Substitutions at the interface of a nanobody designed against HrtA

The target was the bacterial putative hemin import ATP-binding protein HrtA: MLKFENVIKSFKDGNRNIEAVKDTNFEINKGDIVALVGPSGSGKSTFLTMAGALQTPTSGHILINNQDITTMKQKALAKVRMSEIGFILQATNLVPFLTVKQQFTLLKKKNKNVMSNEDYQQLMSQLGLTSLLNKLPSEISGGQKQRVAIAKALYTNPSIILADEPTAALDTENAIEVIKILRDQAKKRKKACIIVTHDERLKAYCDRSYHMKDGVLNLENETVE

The starting binder was a nanobody (VHH) of 117 residues: EVQLVESGGGLVQPGGSLRLSCVGSGRIYLYNYMGWYRQAPGQEPEFLARISTGGSANYADSVKGRFTISRDLAKSTVYLQMDYLKPEDTAVYYCNAEIGDGVLEAWGQGTQVTVSS

A model of the two together, with the target as the first chain:
């Protein structure tokens, strides 16, 4: 599904060369949900953005569905992002002048492969969004905005889900509901899901967790439920 | 996370000028384009202008020649210089950032521009 082969990512910081991600091998298959933890500045965000085809590695190879994306030009990378990758970031990615319903109407116009109407209705119900369809982002809470952002990322029917602190703005009950939805996407819909989080409660829902420190990715433990 | 904050809106007389600013913070480096949209009450939202990290700018026909988009990469800021303002330019102006394929978008909360005598 997604594979890193000897991936290194370096940046220049003034005259210094910083290895944000050191020689890394990693693989996640469909049906897997994994957690990525570690301190600020450990390379987690750089790892995630390379996995999402938003940054190219300095060396090594990244493969999505056995296709090497590392050598792709920007037009081909954009197609991969559009068809294969769901990013869950902060809720500031909502279009402020569109209602909740209109966010998805716009996505459907831009994408040929969206989830079925039945699956969409079920997802919106699971996220508690069905009563909010006619509201603007300014009329809903930050936690509600985050759940809309989660729904938008899943709506385009991606094979790979990349979430950066997807529950940081949520209370415990809503955070557990979100992680259960992501686990269902991985297990029932055969998707690969990577979650960057500080929340220990989320590790129990992941198949395994990785710790990243100073650019080094290590398997922390392998857990089922 | 990405945050976009617009400023520079206000009340201006017809024929006047105004310069809007939009400051990006957080992971703004992921985005290839920044731009401006507006929406007047009861009207459809309208694209105005956008600029790439390379400096390439595109404009809507309705504002060509009157509006100029520019950027300061070091400050992660985009500007919209608006000249010869008309009452029809009254709207909330929104800054956005995107990678150009609709996958990732970030939006500001908007700044009010009112053109009235």
């Amino acid at each position: 599904m997604l594979k890193f082969e000897n991936v290194i990512k370096s940046f220049k910081d003034g005259n210094r060369n910083i290895e944000a991600v050191k020689d890394t091998n990693f693989e996640i298959n469909k049906g897997d949900i994994v957690a990525l933890v570690g301190p600020s500045g450990s390379g987690k965000s750089t790892f995630l953005t390379m996995a999402g085809a938003l940054q190219t590695p300095t060396s090594g190879h990244i493969l999505i569905n056995n296709q090497d994306i590392t050598t792709m030009k920007q037009k081909a990378l954009a197609k991969v992002r559009m068809s294969e990758i769901g990013f869950i970031l902060q809720a500031t990615n909502l279009v402020p002048f569109l209602t909740v319903k209109q966010q998805f109407t716009l996505l459907k116009k831009k994408n040929k492969n969206v989830m079925s109407n039945e699956d969409y209705q079920q997802l919106m119900s699971q996220l508690g969004l069905t009563s909010l369809l006619n509201k603007l982002p300014s009329e809903i809470s930050g936690g509600q905005k985050q759940r809309v952002a989660i729904a938008k990322a899943l709506y385009t029917n991606p094979s790979i889900i990349l979430a950066d602190e997807p529950t940081a703005a949520l209370d415990t009950e809503n955070a557990i509901e979100v992680i259960k939805i992501l686990r269902d996407q991985a297990k029932k819909r055969k998707k690969a899901c990577i979650i960057v989080t500080h929340d220990e409660r989320l590790k129990a829902y992941c198949d395994r967790s990785y710790h990243m420190k100073d650019g080094v990715l290590n398997l922390e433990n392998e857990t089922v439920e | 996370e990405v945050q976009l904050v617009e400023s520079g809106g206000g009340l201006v007389q017809p024929g006047g000028s105004l310069r809007l600013s939009c400051v990006g913070s957080g992971r703004i480096y992921l985005y290839n384009y920044m731009g401006w949209y507006r929406q007047a009450p009861g009207q459809e939202p309208e694209f105005l202008a956008r600029i790439s990290t390379g400096g390439s700018a595109n404009y809507a026909d309705s504002v060509k020649g009157r509006f100029t988009i520019s950027r300061d990469l070091a400050k992660s800021t985009v500007y919209l210089q608006m000249d010869y303002l008309k009452p029809e330019d009254t709207a909330v102006y929104y800054c956005n950032a995107e990678i150009g394929d609709g996958v990732l978008e970030a939006w500001g909360q908007g700044t009010q521009v009112t053109v009235s005598s």

Residues are numbered sequentially along each chain, not by an antibody scheme. In the starting model, the binder's CDR3 loop lay across a site of mixed character. Its V103 rested against target R81 and M82, and its L104 against target L54 and F87, while its D101 and E105 formed salt bridges with target R81 and K110, respectively. In CDR1, R27 paired with target D164 and L30 met target L54. The framework also took part, with E1 hydrogen-bonded to target Q90, and P45, Y94 and W107 covering the target loop from V95 to F97. All structures and binding effects described here were computed, and none was measured.

(1) The CDR1 mutant L30→R was predicted to bind far more weakly than the starting design. The leucine had made a hydrophobic contact with target L54, whereas the mutant could not be placed reliably on the target. A long, charged side chain was plausibly a poor partner for that nonpolar surface, although no dependable contacts were available to confirm this. The starting design remained the running best.

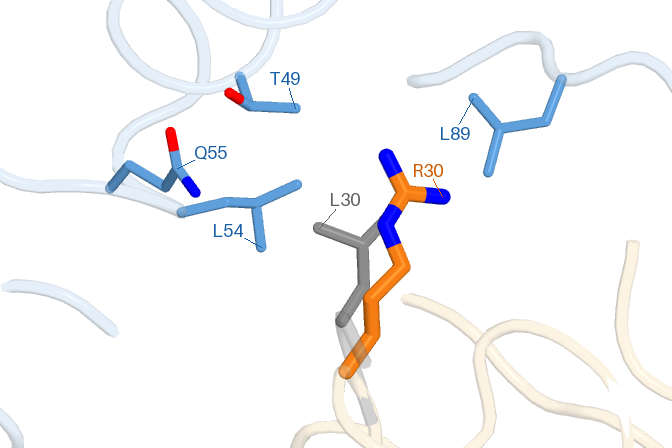
Binder substitution L30→R, with the old side chain in gray, the new one in orange, and target T49, L54, Q55 and L89 in blue. Only one of the repeated predictions is pictured each time, with dashes for its possible hydrogen bonds; the text goes by what most predictions agree on, which may be fewer bonds.

(2) With V103→Y in CDR3, the modelled interface improved, and this mutant became the running best. The tyrosine kept the valine's contacts with target R81 and M82, extended to target L54, and formed a hydrogen bond to the backbone of target I85. Binder D101 meanwhile lost its contact with target A78 and its salt bridge to target R81. The larger aromatic side chain appeared to fill this part of the site well enough to outweigh those losses.

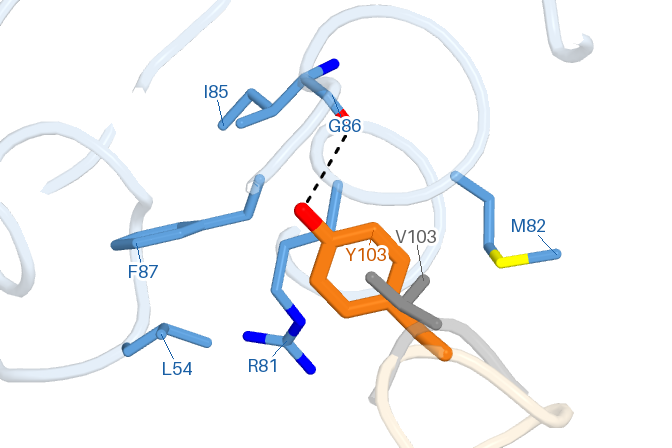
Binder substitution V103→Y among target L54, R81, M82, I85, G86 and F87.

(3) Predicted affinity decreased with the CDR3 substitution E105→F, which was not kept. The glutamate's salt bridge to target K110 gave way to a contact with target V95 and a hydrogen bond from the binder backbone to target N93. Elsewhere, binder Y29 settled against target Q55, but binder L104 left target F87. The new contacts apparently did not repay the loss of the charge pair and the leucine's packing.

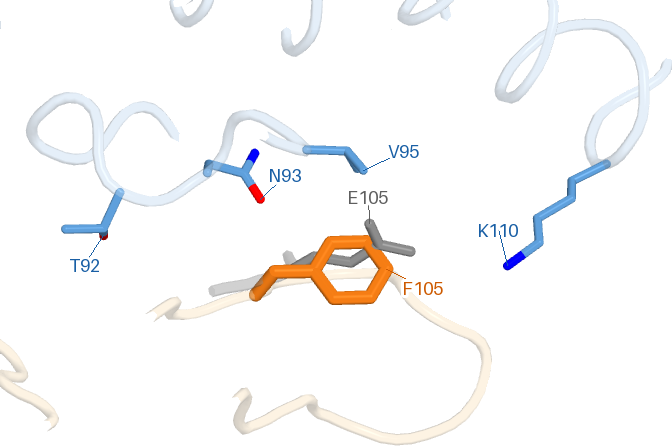
Binder substitution E105→F with target T92, N93, V95 and K110.

(4) G102→N, also in CDR3, was expected to hurt binding, and the running best stood. The glycine had only grazed target K110, while the asparagine lay against it, so the contacts did not explain the decline. Glycine allows backbone conformations that other residues adopt with difficulty, and the loop may have depended on that freedom.

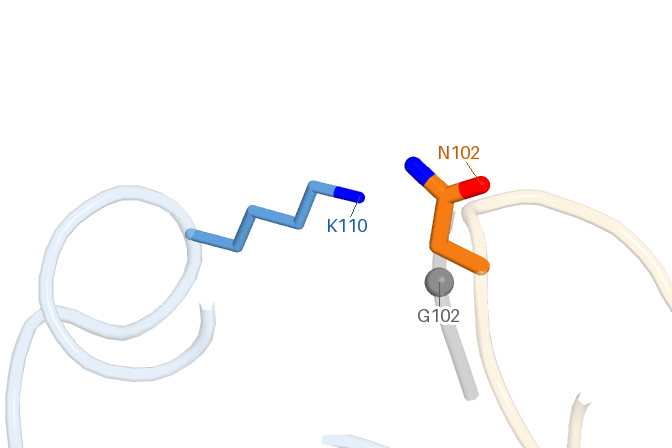
Binder substitution G102→N beside target K110.

(5) The modelled interface deteriorated sharply with Y103→L, so the tyrosine was retained. The leucine still met target L54 and R81 and added target F87, while binder L104 gained target L89. However, position 103 lost both its contact with target M82 and its hydrogen bond to the backbone of target I85. Hydrophobicity alone seemed insufficient here, perhaps because a branched aliphatic group lacks the reach and flat face of a ring.

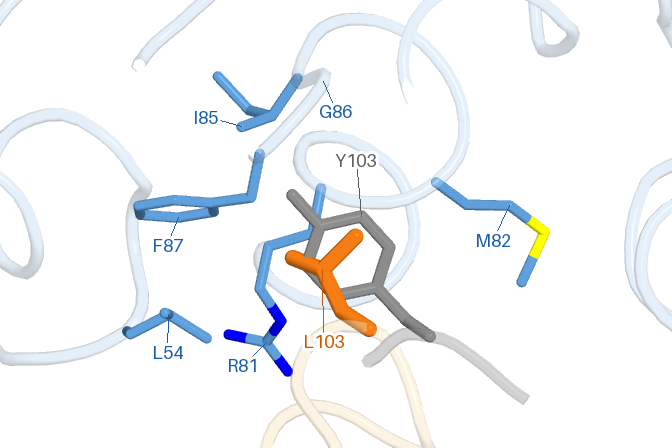
Binder substitution Y103→L among target L54, R81, M82, I85, G86 and F87.

(6) Y29→F in CDR1 left predicted affinity essentially unchanged and was not adopted. Both rings made only glancing contact with target Q55, and a new contact between binder L104 and target L89 brought no evident benefit. The tyrosine hydroxyl seemed to contribute little in this background.

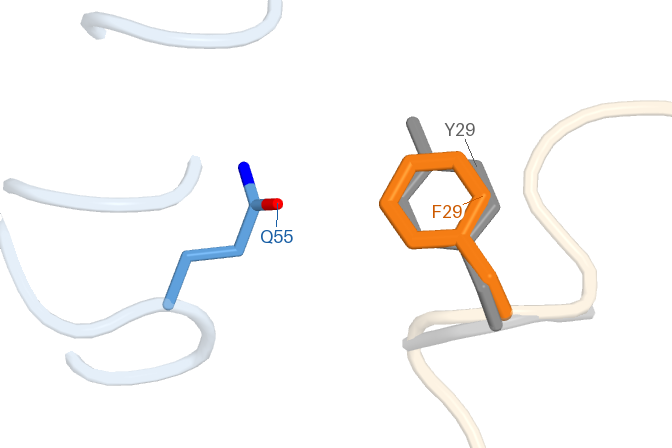
Binder substitution Y29→F beside target Q55.

(7) The double mutant Y29→F + D101→N was predicted to bind about as tightly as the running best, which it did not replace. Position 29 again only brushed target Q55. In CDR3, D101 had been in marginal contact with target A78, M82 and K110, and the asparagine retained only the light touch on K110. Binder L104 also lost target F87. Removing the negative charge probably cost little because the aspartate's salt bridge was already absent from the running best.

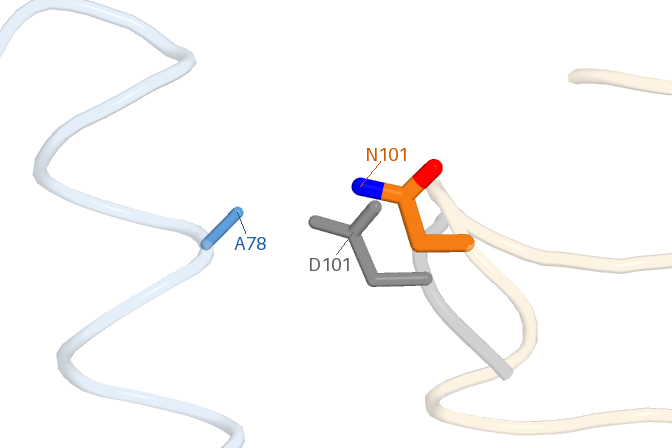
Binder substitution D101→N beside target A78.

(8) R27→F in CDR1 increased predicted affinity and was carried forward alongside Y103. The arginine's salt bridge to target D164 was exchanged for packing of the ring against target T49, L54, F87 and L89. New hydrogen bonds also ran from the backbone of binder E1 to target D164, and from the backbones of binder V2 and W107 to target T92. This largely nonpolar patch seemed to offer more than the charge pair had, possibly helped by closer seating of the framework.

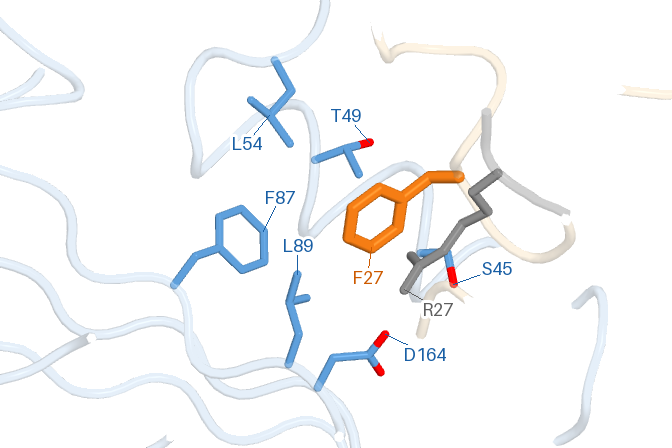
Binder substitution R27→F with target S45, T49, L54, F87, L89 and D164.

(9) The mutant Y31→H + Y103→F, altered in both CDR1 and CDR3, was predicted to bind more tightly and became the running best. Binder Y31 had scarcely reached target L89, and the histidine made no lasting contact. At position 103, the phenylalanine gave up target L54 and the hydrogen bond but nestled against target R81, M82, I85 and F87. Binder F27 gained target S45, and binder Y29 now lay against target Q55 and hydrogen-bonded to it. Binder F27 and L104 both lost target L54, and binder E1 lost its bond to target D164. A ring without a hydroxyl may have suited the nonpolar surroundings better, but neither substitution was tested alone, so neither could be credited with the gain.

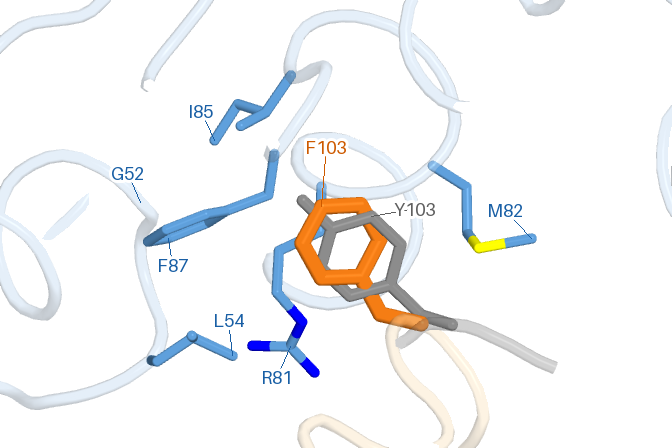
Binder substitution Y103→F among target G52, L54, R81, M82, I85 and F87.

(10) With the reversion F27→R, the modelled interface deteriorated, and the phenylalanine stayed. Its ring had rested against target S45, T49, F87, L89 and D164. The arginine restored the salt bridge to target D164 and hydrogen-bonded to target S45, including its backbone, while binder Y29 lost its hold on target Q55. Polar bonds again seemed a poor exchange for nonpolar packing here, perhaps because their partners must first shed water.

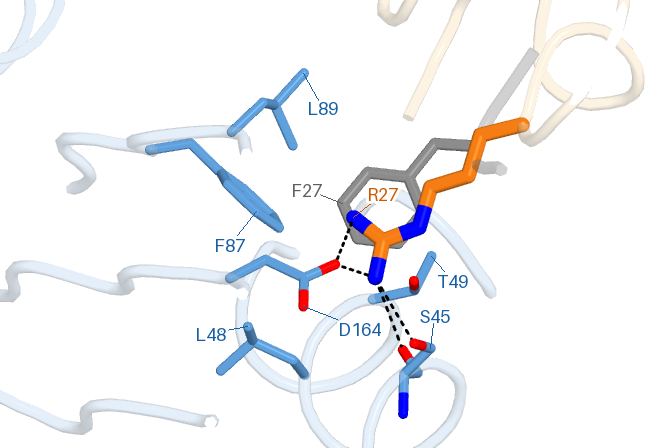
Binder substitution F27→R with target S45, L48, T49, F87, L89 and D164.

(11) F103→I lowered predicted affinity and was set aside. The isoleucine held on to target R81 and M82 but not to target I85 or F87, and the return of the backbone hydrogen bond from binder E1 to target D164 did not compensate. The shorter, β-branched side chain probably could not span the distance from the target's helix to its strand residues.

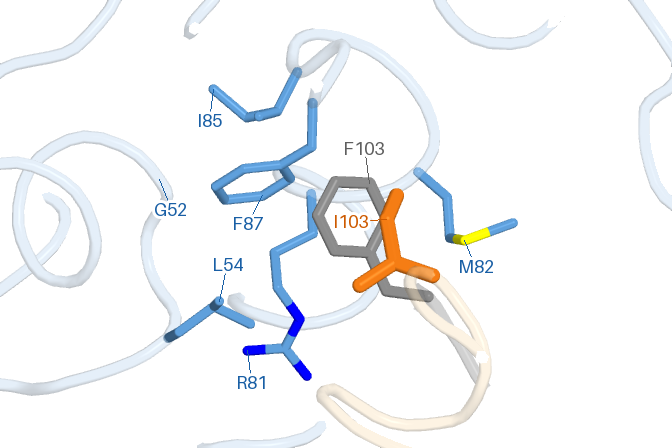
Binder substitution F103→I among target G52, L54, R81, M82, I85 and F87.

(12) The CDR3 pair F103→V + A106→S was expected to hurt binding, leaving the running best as it was. Like isoleucine, the valine reached only target R81 and M82. Binder A106 had lightly touched target N93, whereas the serine found no steady partner, and binder F27 lost target F87. Loss of the ring at 103 was a likely cause, given the other variants there, though the serine's share could not be separated.

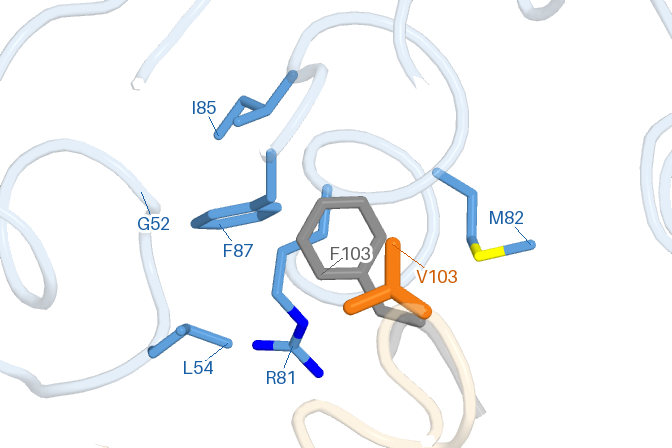
Binder substitution F103→V among target G52, L54, R81, M82, I85 and F87.

(13) Predicted affinity decreased steeply with G102→M, and the glycine was kept. The methionine, like the glycine, made only marginal contact with target K110. Binder E1 regained its backbone hydrogen bond to target D164, and binder F27 lost target F87, changes that hardly accounted for so large an effect. Together with the asparagine result, this suggested that the loop had little tolerance for a side chain at 102.

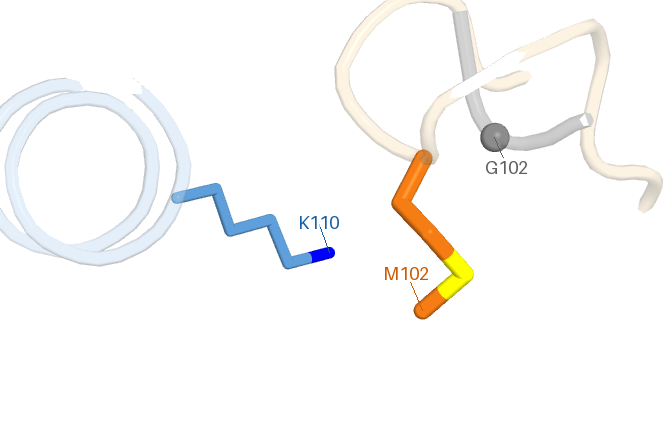
Binder substitution G102→M beside target K110.

(14) With F27→I, the modelled interface held about level, and the running best was retained. The isoleucine preserved the contacts with target T49, F87 and L89 while giving up target S45 and D164. Covering the nonpolar core of this patch therefore appeared to matter more than aromaticity.

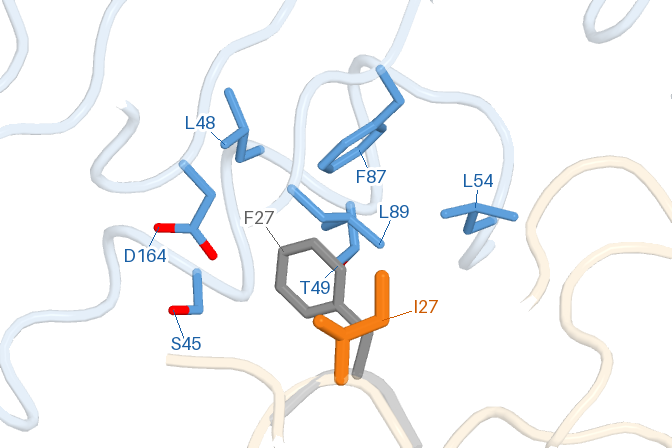
Binder substitution F27→I with target S45, L48, T49, L54, F87, L89 and D164.

The best design overall was mutant 9, which carried R27→F + Y31→H + V103→F relative to the start. It was predicted to bind far more tightly than the starting nanobody, and its interface was modelled with confidence.

Its sequence was: EVQLVESGGGLVQPGGSLRLSCVGSGFIYLHNYMGWYRQAPGQEPEFLARISTGGSANYADSVKGRFTISRDLAKSTVYLQMDYLKPEDTAVYYCNAEIGDGFLEAWGQGTQVTVSS

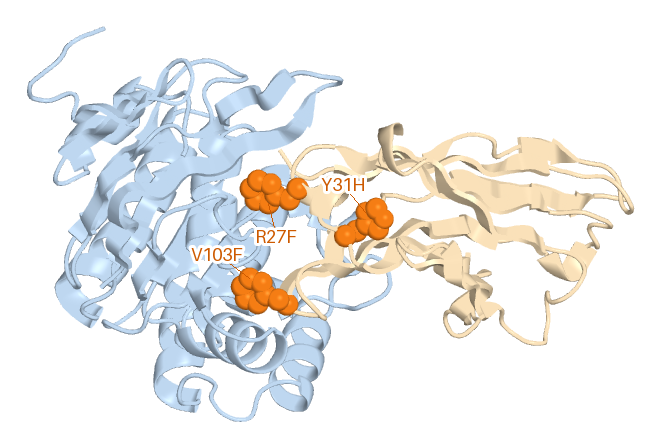
The whole final complex, with the target in pale blue, the binder in pale orange, and the side chains that differ from the start as orange spheres.

The predictions favored a binder that covered the nonpolar surface around target F87 from both CDR1 and CDR3. Binder position 27 was best served by a hydrophobic side chain, phenylalanine or isoleucine, against target T49, F87 and L89. Binder position 103 did best with an aromatic ring reaching from target R81 and M82 to target I85.

The favored design surrounded these positions with binder L30 against target T49 and Q55, binder I99 against target L54, and binder L104 against target F87. Polar support came from binder Y29 at target Q55, the binder G100 backbone and D101 at target R81, and binder E105 at target K110. Framework P45, Y94 and W107 covered the target loop from V95 to F97, although they were never varied.

The predictions argued against arginine at binder positions 27 and 30, aliphatic residues at 103, replacing the glycine at 102, and trading the glutamate at 105 for phenylalanine. On this surface, they generally favored well-fitted nonpolar packing at the center, with charged residues kept for the target's flanking R81 and K110.